User: What is the starting design, and how does it sit on its target?

Model: It is a nanobody, numbered sequentially, against an archaeal DUF3368 domain-containing protein.

Target: METLIRRFENSENIDSKVLEEEIVFLAKNLEILRITGKISNDAFLDAGMIQGGLSIISNLLSQGLKTQDVKGQLKRLKDKSIVLGNSYPELDQLIESMR

Starting nanobody: QVQLQESGGGLVQAGGSLRLSCAASGTISSINYMGWYRQAPGKEREFVATIDRGGSTDYADSVKGRFTISRDNAKNTVYLQMNSLKPEDTAVYYCAVLVSGIRFKFYWGQGTQVTVSS

Computed backbone of the complex, before any changes:
């Protein structure tokens, strides 16, 4: 999860279309990992918070917010993704291996 | 099919308190994420507070120490206790909810007005 978020954390201009494509990738592969038993239901639900936060950011950008206006929320999501990685150490690599 | 019902907004004097509620109803398997956002006239919608399924909270710097988010999982309801209100807190407050099932679905509430008079 944190690898995905890092792609945007230092961007001066987050393209909402690019962010939406990453959210679709995340949603699809979390579902696959859950269905195939590669992650637990708890891991899926906890990762959903990061997905939900990214979806809110994407929605706000599409409504006209600037990247500067959402940077704080993105940083908070990055911090949460690091905590998630402590609970599910394999999750980030499992997701990234689906690329 | 999730319906969000927000309540608790209104007019209050500076220094006063309000408690907002957002109840989710309908076909709900699990509520993963709940939060509050606000939009003042002429401004962009901004983050206020979130609470995750484990009860971990996060707040915007402008409301830390004054606002408290909580949730009642049995009622599928999120609350925002707003204390020491300032005129700068005047906004429409929106509930945001992520519902889990086979796939995640995200919902905004319709908003409740909070007006803080000096």
């Amino acid at each position: 999860m944190e690898t995905l978020i890092r792609r945007f954390e230092n961007s001066e201009n987050i393209d909402s279309k690019v962010l939406e494509e990453e959210i679709v990738f995340l949603a699809k592969n979390l579902e696959i990992l859950r269905i195939t038993g590669k992650i637990s239901n708890d891991a899926f639900l906890d990762a959903g918070m990061i997905q939900g936060g990214l979806s809110i950011i994407s929605n706000l950008l599409s409504q006209g917010l600037k990247t500067q206006d959402v940077k704080g929320q993105l940083k908070r999501l990055k911090d949460k993704s690091i905590v998630l990685g402590n609970s599910y150490p394999e999750l980030d690599q499992l997701i990234e291996s689906m690329r | 099919q999730v319906q969000l019902q927000e309540s608790g907004g209104g007019l209050v004097q500076a220094g006063g308190s309000l408690r907002l509620s957002c109840a989710a109803s309908g076909t709900i398997s699990s509520i993963n994420y709940m939060g509050w956002y606000r939009q003042a006239p002429g401004k962009e919608r901004e983050f206020v507070a979130t609470i995750d399924r484990g009860g971990s909270t996060d707040y915007a710097d402008s409301v830390k120490g004054r606002f408290t988010i909580s949730r009642d999982n049995a009622k599928n309801t999120v609350y925002l206790q707003m204390n020491s209100l300032k005129p700068e807190d005047t906004a429409v407050y929106y509930c945001a909810v992520l519902v889990s099932g086979i796939r995640f679905k995200f919902y905004w509430g319709q908003g409740t007005q909070v007006t803080v008079s000096s």

It lies against a helical face. CDR2 sits near target L45, D46 and M49 and reaches R76, while Y33 in CDR1, F106 in CDR3 and framework Y37 and W108 gather around target I56. All structures and binding outcomes here are computed, with no experiment behind them.

User: What does the swap D52N do in the first trial?

Model: Binder D52 rests against target M49. The swap is predicted to improve binding greatly and becomes the baseline, the best design so far. The pose shifts: N52 hydrogen-bonds to target D46 and the L45 backbone and packs against L45 and M49, while binder D58 gains a salt bridge to target K80. The amide probably helps by replacing a negative charge near D46 with a hydrogen-bond donor.

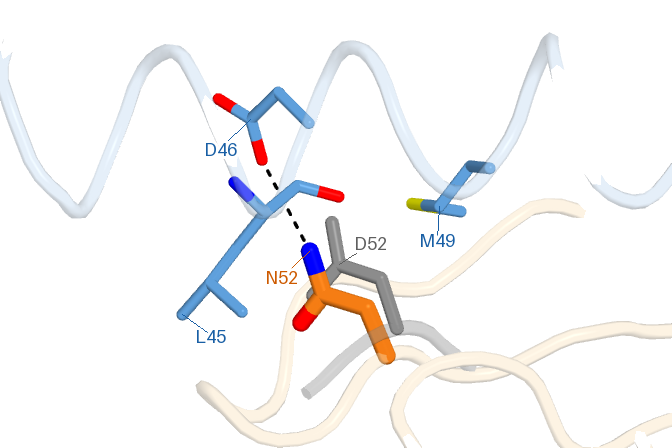
D52N near target L45, D46 and M49, with the old binder overlaid on the new pose, the old side chain gray, the new orange and target residues blue. Dashes in these pictures mark polar contacts in a single prediction; only those that persist from model to model count as bonds in the text.

User: What about Y33V/N52K?

Model: Binder Y33 lies on target M49 and G52, and N52 makes those hydrogen bonds. The pair is computed to be highly unfavorable. No reliable pose emerges, and the two swaps' effects cannot be separated.

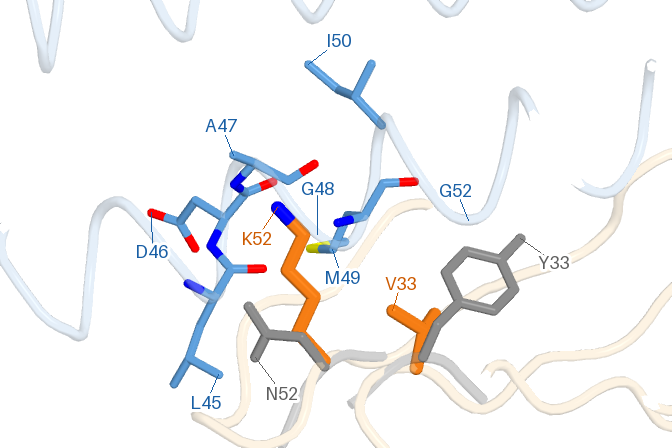
Y33V/N52K overlaid on the earlier pose, near target L45, D46, M49 and G52.

User: And L98F, in CDR3?

Model: Binder L98 touches target Q51. The variant is expected to be a weaker binder. F98 meets target G52 and S55 instead, where a rigid ring may fit less comfortably.

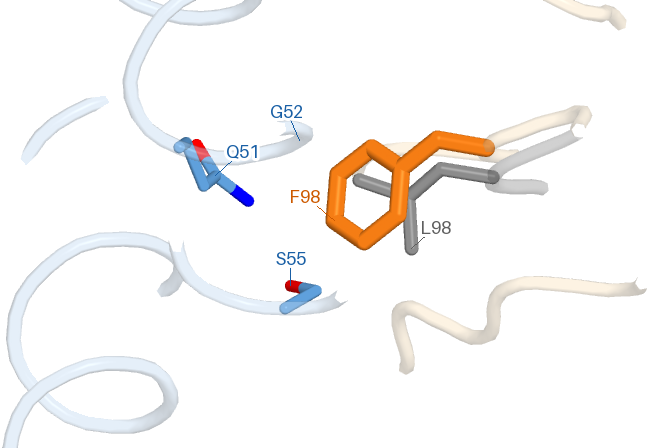
L98F beside target Q51, G52 and S55.

User: How does N52I fare?

Model: It replaces the amide bonded to target L45 and D46, and is predicted to be very harmful. I52 touches target D46 and M49, but its side chain cannot hydrogen-bond, which likely explains the loss.

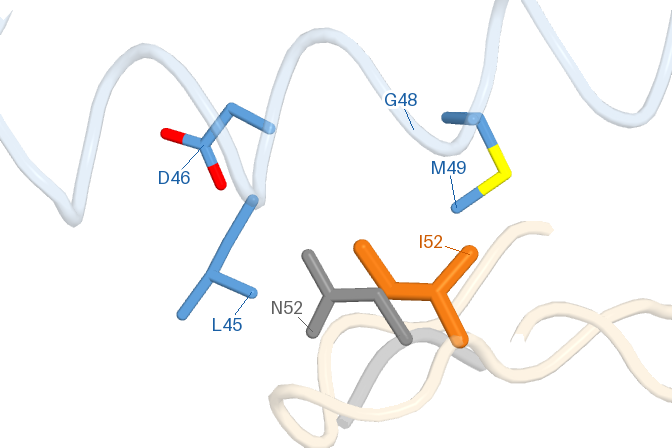
N52I beside target L45, D46 and M49.

User: And N52M?

Model: The same amide gives way to a longer, flexible chain. By the model, this design is far less likely to bind. Its placement is uncertain, but methionine also lacks the amide's hydrogen-bond donor.

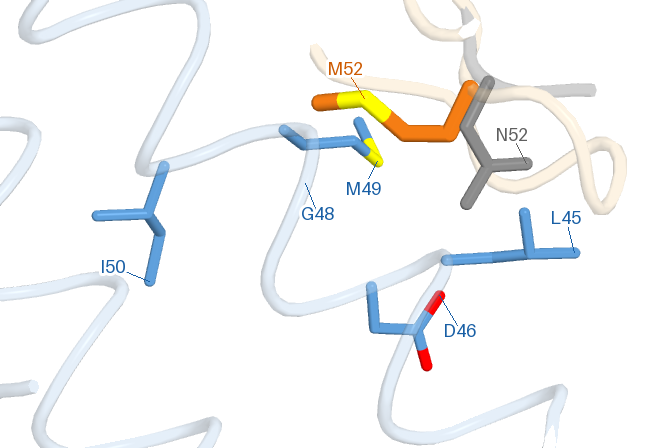
N52M overlaid on the earlier pose, near target L45, D46 and M49.

User: What happens with Y33N?

Model: The binder's ring covers target M49 and G52, and this swap is predicted to impair binding severely. No dependable pose results. Glycine leaves a flat patch on a helix, which a small polar residue probably cannot cover.

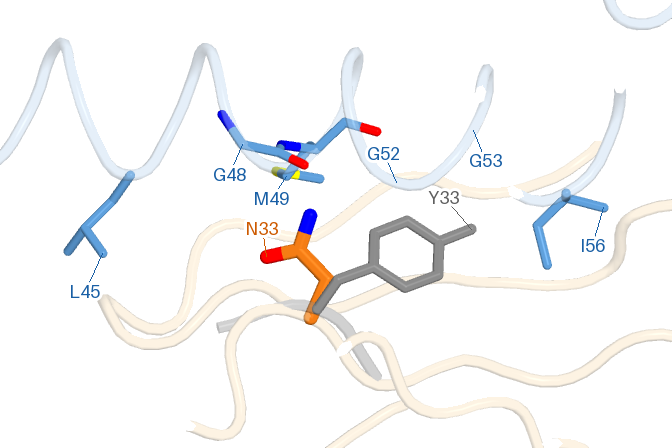
Y33N overlaid on the earlier pose, near target M49, G52 and I56.

User: What about G54K/L98V?

Model: Binder G54 grazes target L45, and L98 touches target Q51. Together the swaps are computed to be unfavorable. K54 forms a salt bridge with target D46 and V98 meets target G52, but the pose shifts and binder N52 loses its hold on L45. That may outweigh the new bridge, though neither swap is isolated.

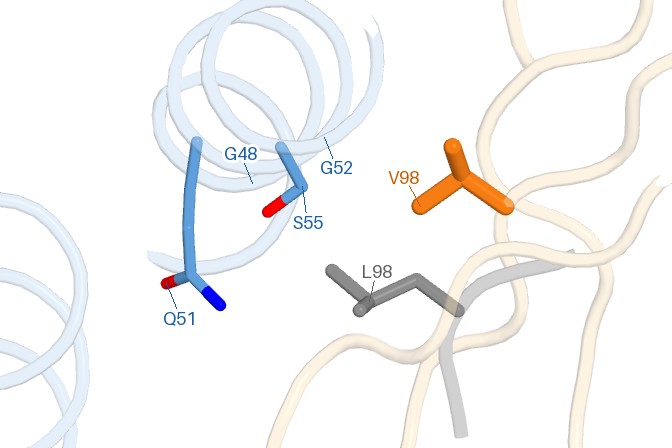
L98V, from this pair, beside target Q51, G52 and S55.

User: And G54V alone?

Model: This replaces the CDR2 glycine skimming target L45, and the result is expected to be a much weaker binder. The model cannot place it with confidence. The loop may need glycine's small size or backbone freedom.

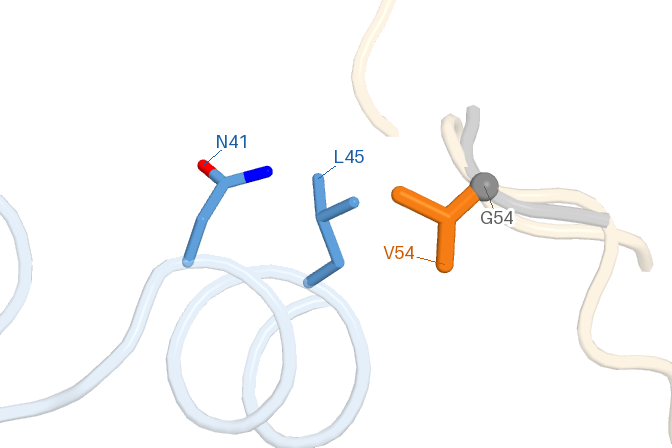
G54V overlaid on the earlier pose, near target N41 and L45.

User: What does F106P do?

Model: Binder F106 sits against target I56 and N59. The swap is predicted to be helpful and joins the baseline. P106 keeps both contacts, and binder L98 now reaches target G52 and S55. Proline may stiffen CDR3 or let it settle closer.

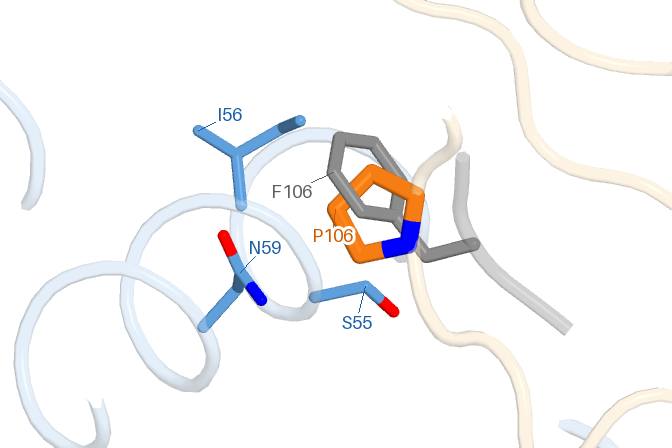
F106P beside target S55, I56 and N59.

User: How about F104N/P106H?

Model: In this baseline, binder F104 touches target I23 and V24, and P106 touches I56 and N59. The pair is predicted to be harmless but no better, so the baseline stands. N104 hydrogen-bonds to target S55, H106 bonds to its backbone, and binder R103 gains salt bridges to target E20 and E21. These polar gains may offset lost packing.

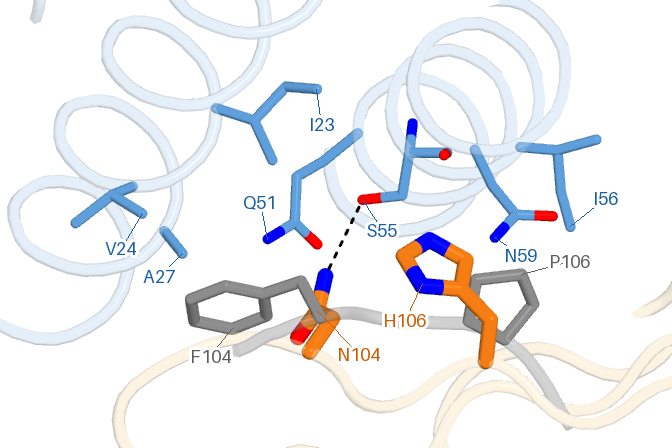
F104N/P106H near target I23, V24, S55, I56 and N59.

User: And Y33Q?

Model: Binder Y33 still covers target M49 and G52. The swap is predicted to impair binding. Q33 retains only M49, and binder N52 loses its bond to target D46, suggesting that the ring also steadies CDR2.

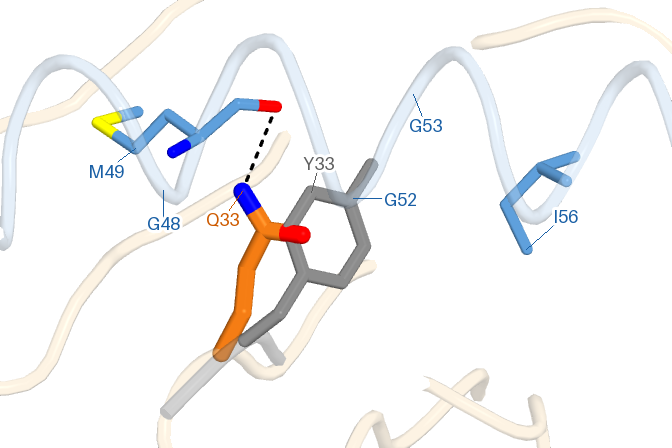
Y33Q beside target M49, G52 and I56.

User: What comes of N52S/L98F?

Model: Binder N52 bonds to target L45 and D46, while L98 lies on target G52 and S55. The model makes this variant much less likely to bind. F98 adds target Q51, but S52 touches only M49, perhaps too short to make the amide's bonds. Both swaps may contribute, since L98F alone is unfavorable on an earlier baseline.

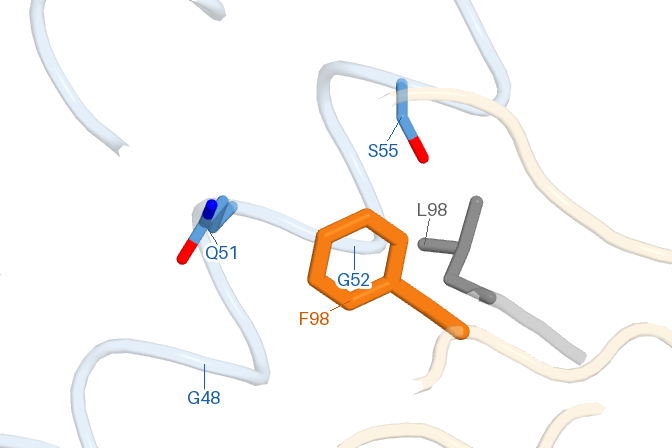
L98F, from this pair, beside target Q51, G52 and S55.

User: What about D58Y?

Model: Binder D58, in CDR2, forms salt bridges with target R76 and K80. The swap is computed to be strongly unfavorable. No trustworthy pose appears; losing the charge while adding a bulky ring plausibly disrupts this polar site.

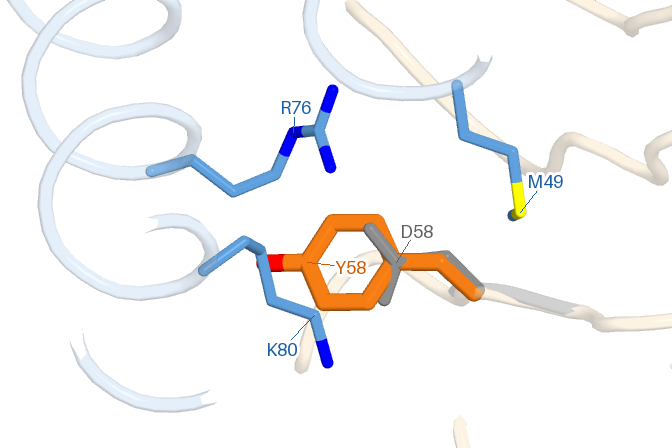
D58Y overlaid on the earlier pose, near target M49, R76 and K80.

User: And T57A/L98V?

Model: Binder T57 brushes target M49, and L98 lies on target G52 and S55. This design is expected to be a stronger binder and becomes the baseline. A57 and V98 keep those contacts, while binder N32 engages target L45 and R103 packs against target E20. Smaller side chains may allow a closer fit, but neither swap earns the credit alone.

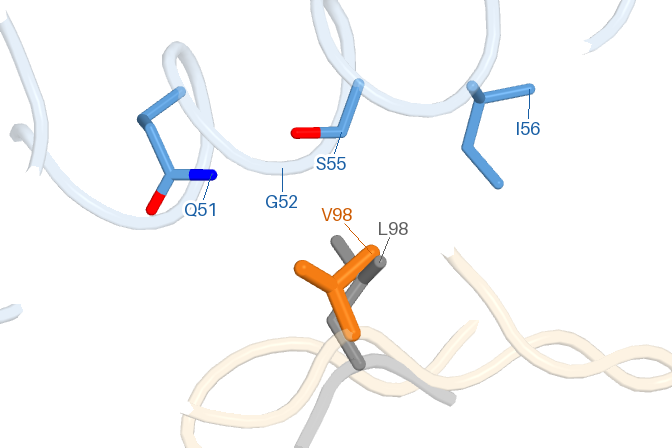
L98V, from this pair, beside target G52, S55 and I56.

User: How does N52G/S56T do?

Model: Binder N52 holds target L45 and D46, and S56 lightly touches target D46 and M49. The pair is predicted to be very harmful. T56 packs against M49, the new glycine hardly reaches it, and binder N32 lets go of L45. Losing the amide is a likely cause, though S56T is not tried alone.

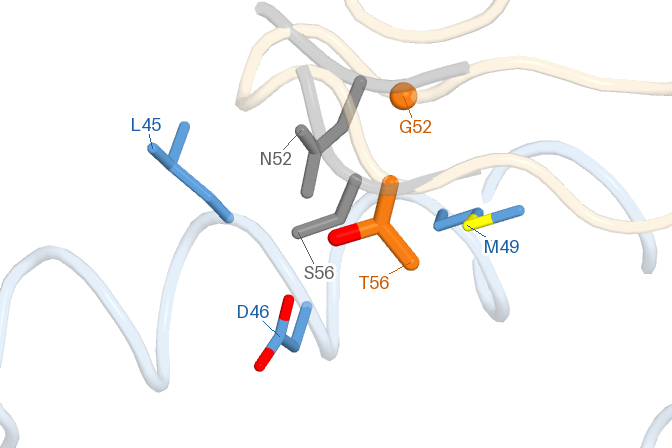
N52G/S56T beside target L45, D46 and M49.

User: And Y33F/D58Q?

Model: Binder Y33 now spans target M49, G52, G53 and I56, and D58 pairs with target R76 and K80. The swaps are computed to be roughly neutral and are not kept. F33 preserves the ring's contacts, while Q58 hydrogen-bonds to R76 and touches M49 and K80. Binder N52 loses its L45 backbone bond. Apparently the hydroxyl and the charge are dispensable in this combination.

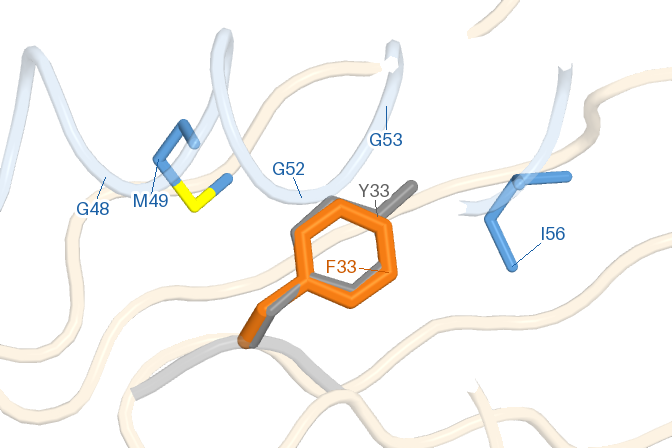
Y33F, from this pair, beside target M49, G52, G53 and I56.

User: Which design is best overall?

Model: The one carrying D52N/T57A/L98V/F106P. It has a confidently modelled interface and is expected to be a far stronger binder than the start.

Final nanobody: QVQLQESGGGLVQAGGSLRLSCAASGTISSINYMGWYRQAPGKEREFVATINRGGSADYADSVKGRFTISRDNAKNTVYLQMNSLKPEDTAVYYCAVVVSGIRFKPYWGQGTQVTVSS

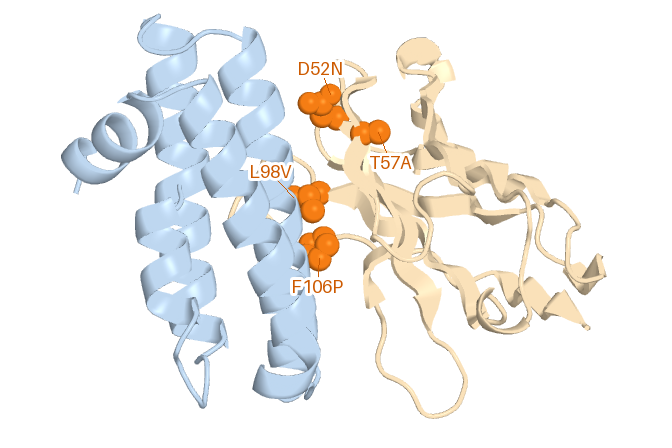
The final complex, with the target pale blue, the binder pale orange and side chains that differ from the start as orange spheres.

User: What does this target want from a binder?

Model: The predictions favor asparagine at binder position 52, hydrogen-bonding to target L45 and D46, and an aromatic ring at 33 over target M49 through I56. At 58 they favor a polar partner for target R76 and K80: aspartate, or glutamine alongside F33.

In CDR3, they favor valine at 98, paired with A57 in CDR2, and proline over phenylalanine at 106, against target S55, I56 and N59. Binder Y37 and W108 also cover I56, and R103 meets target E20 and E21, though none is varied here.

The predictions argue against acidic or hydrophobic residues at binder 52, polar amides at 33, replacing G54, and aromatic bulk at 58 or 98.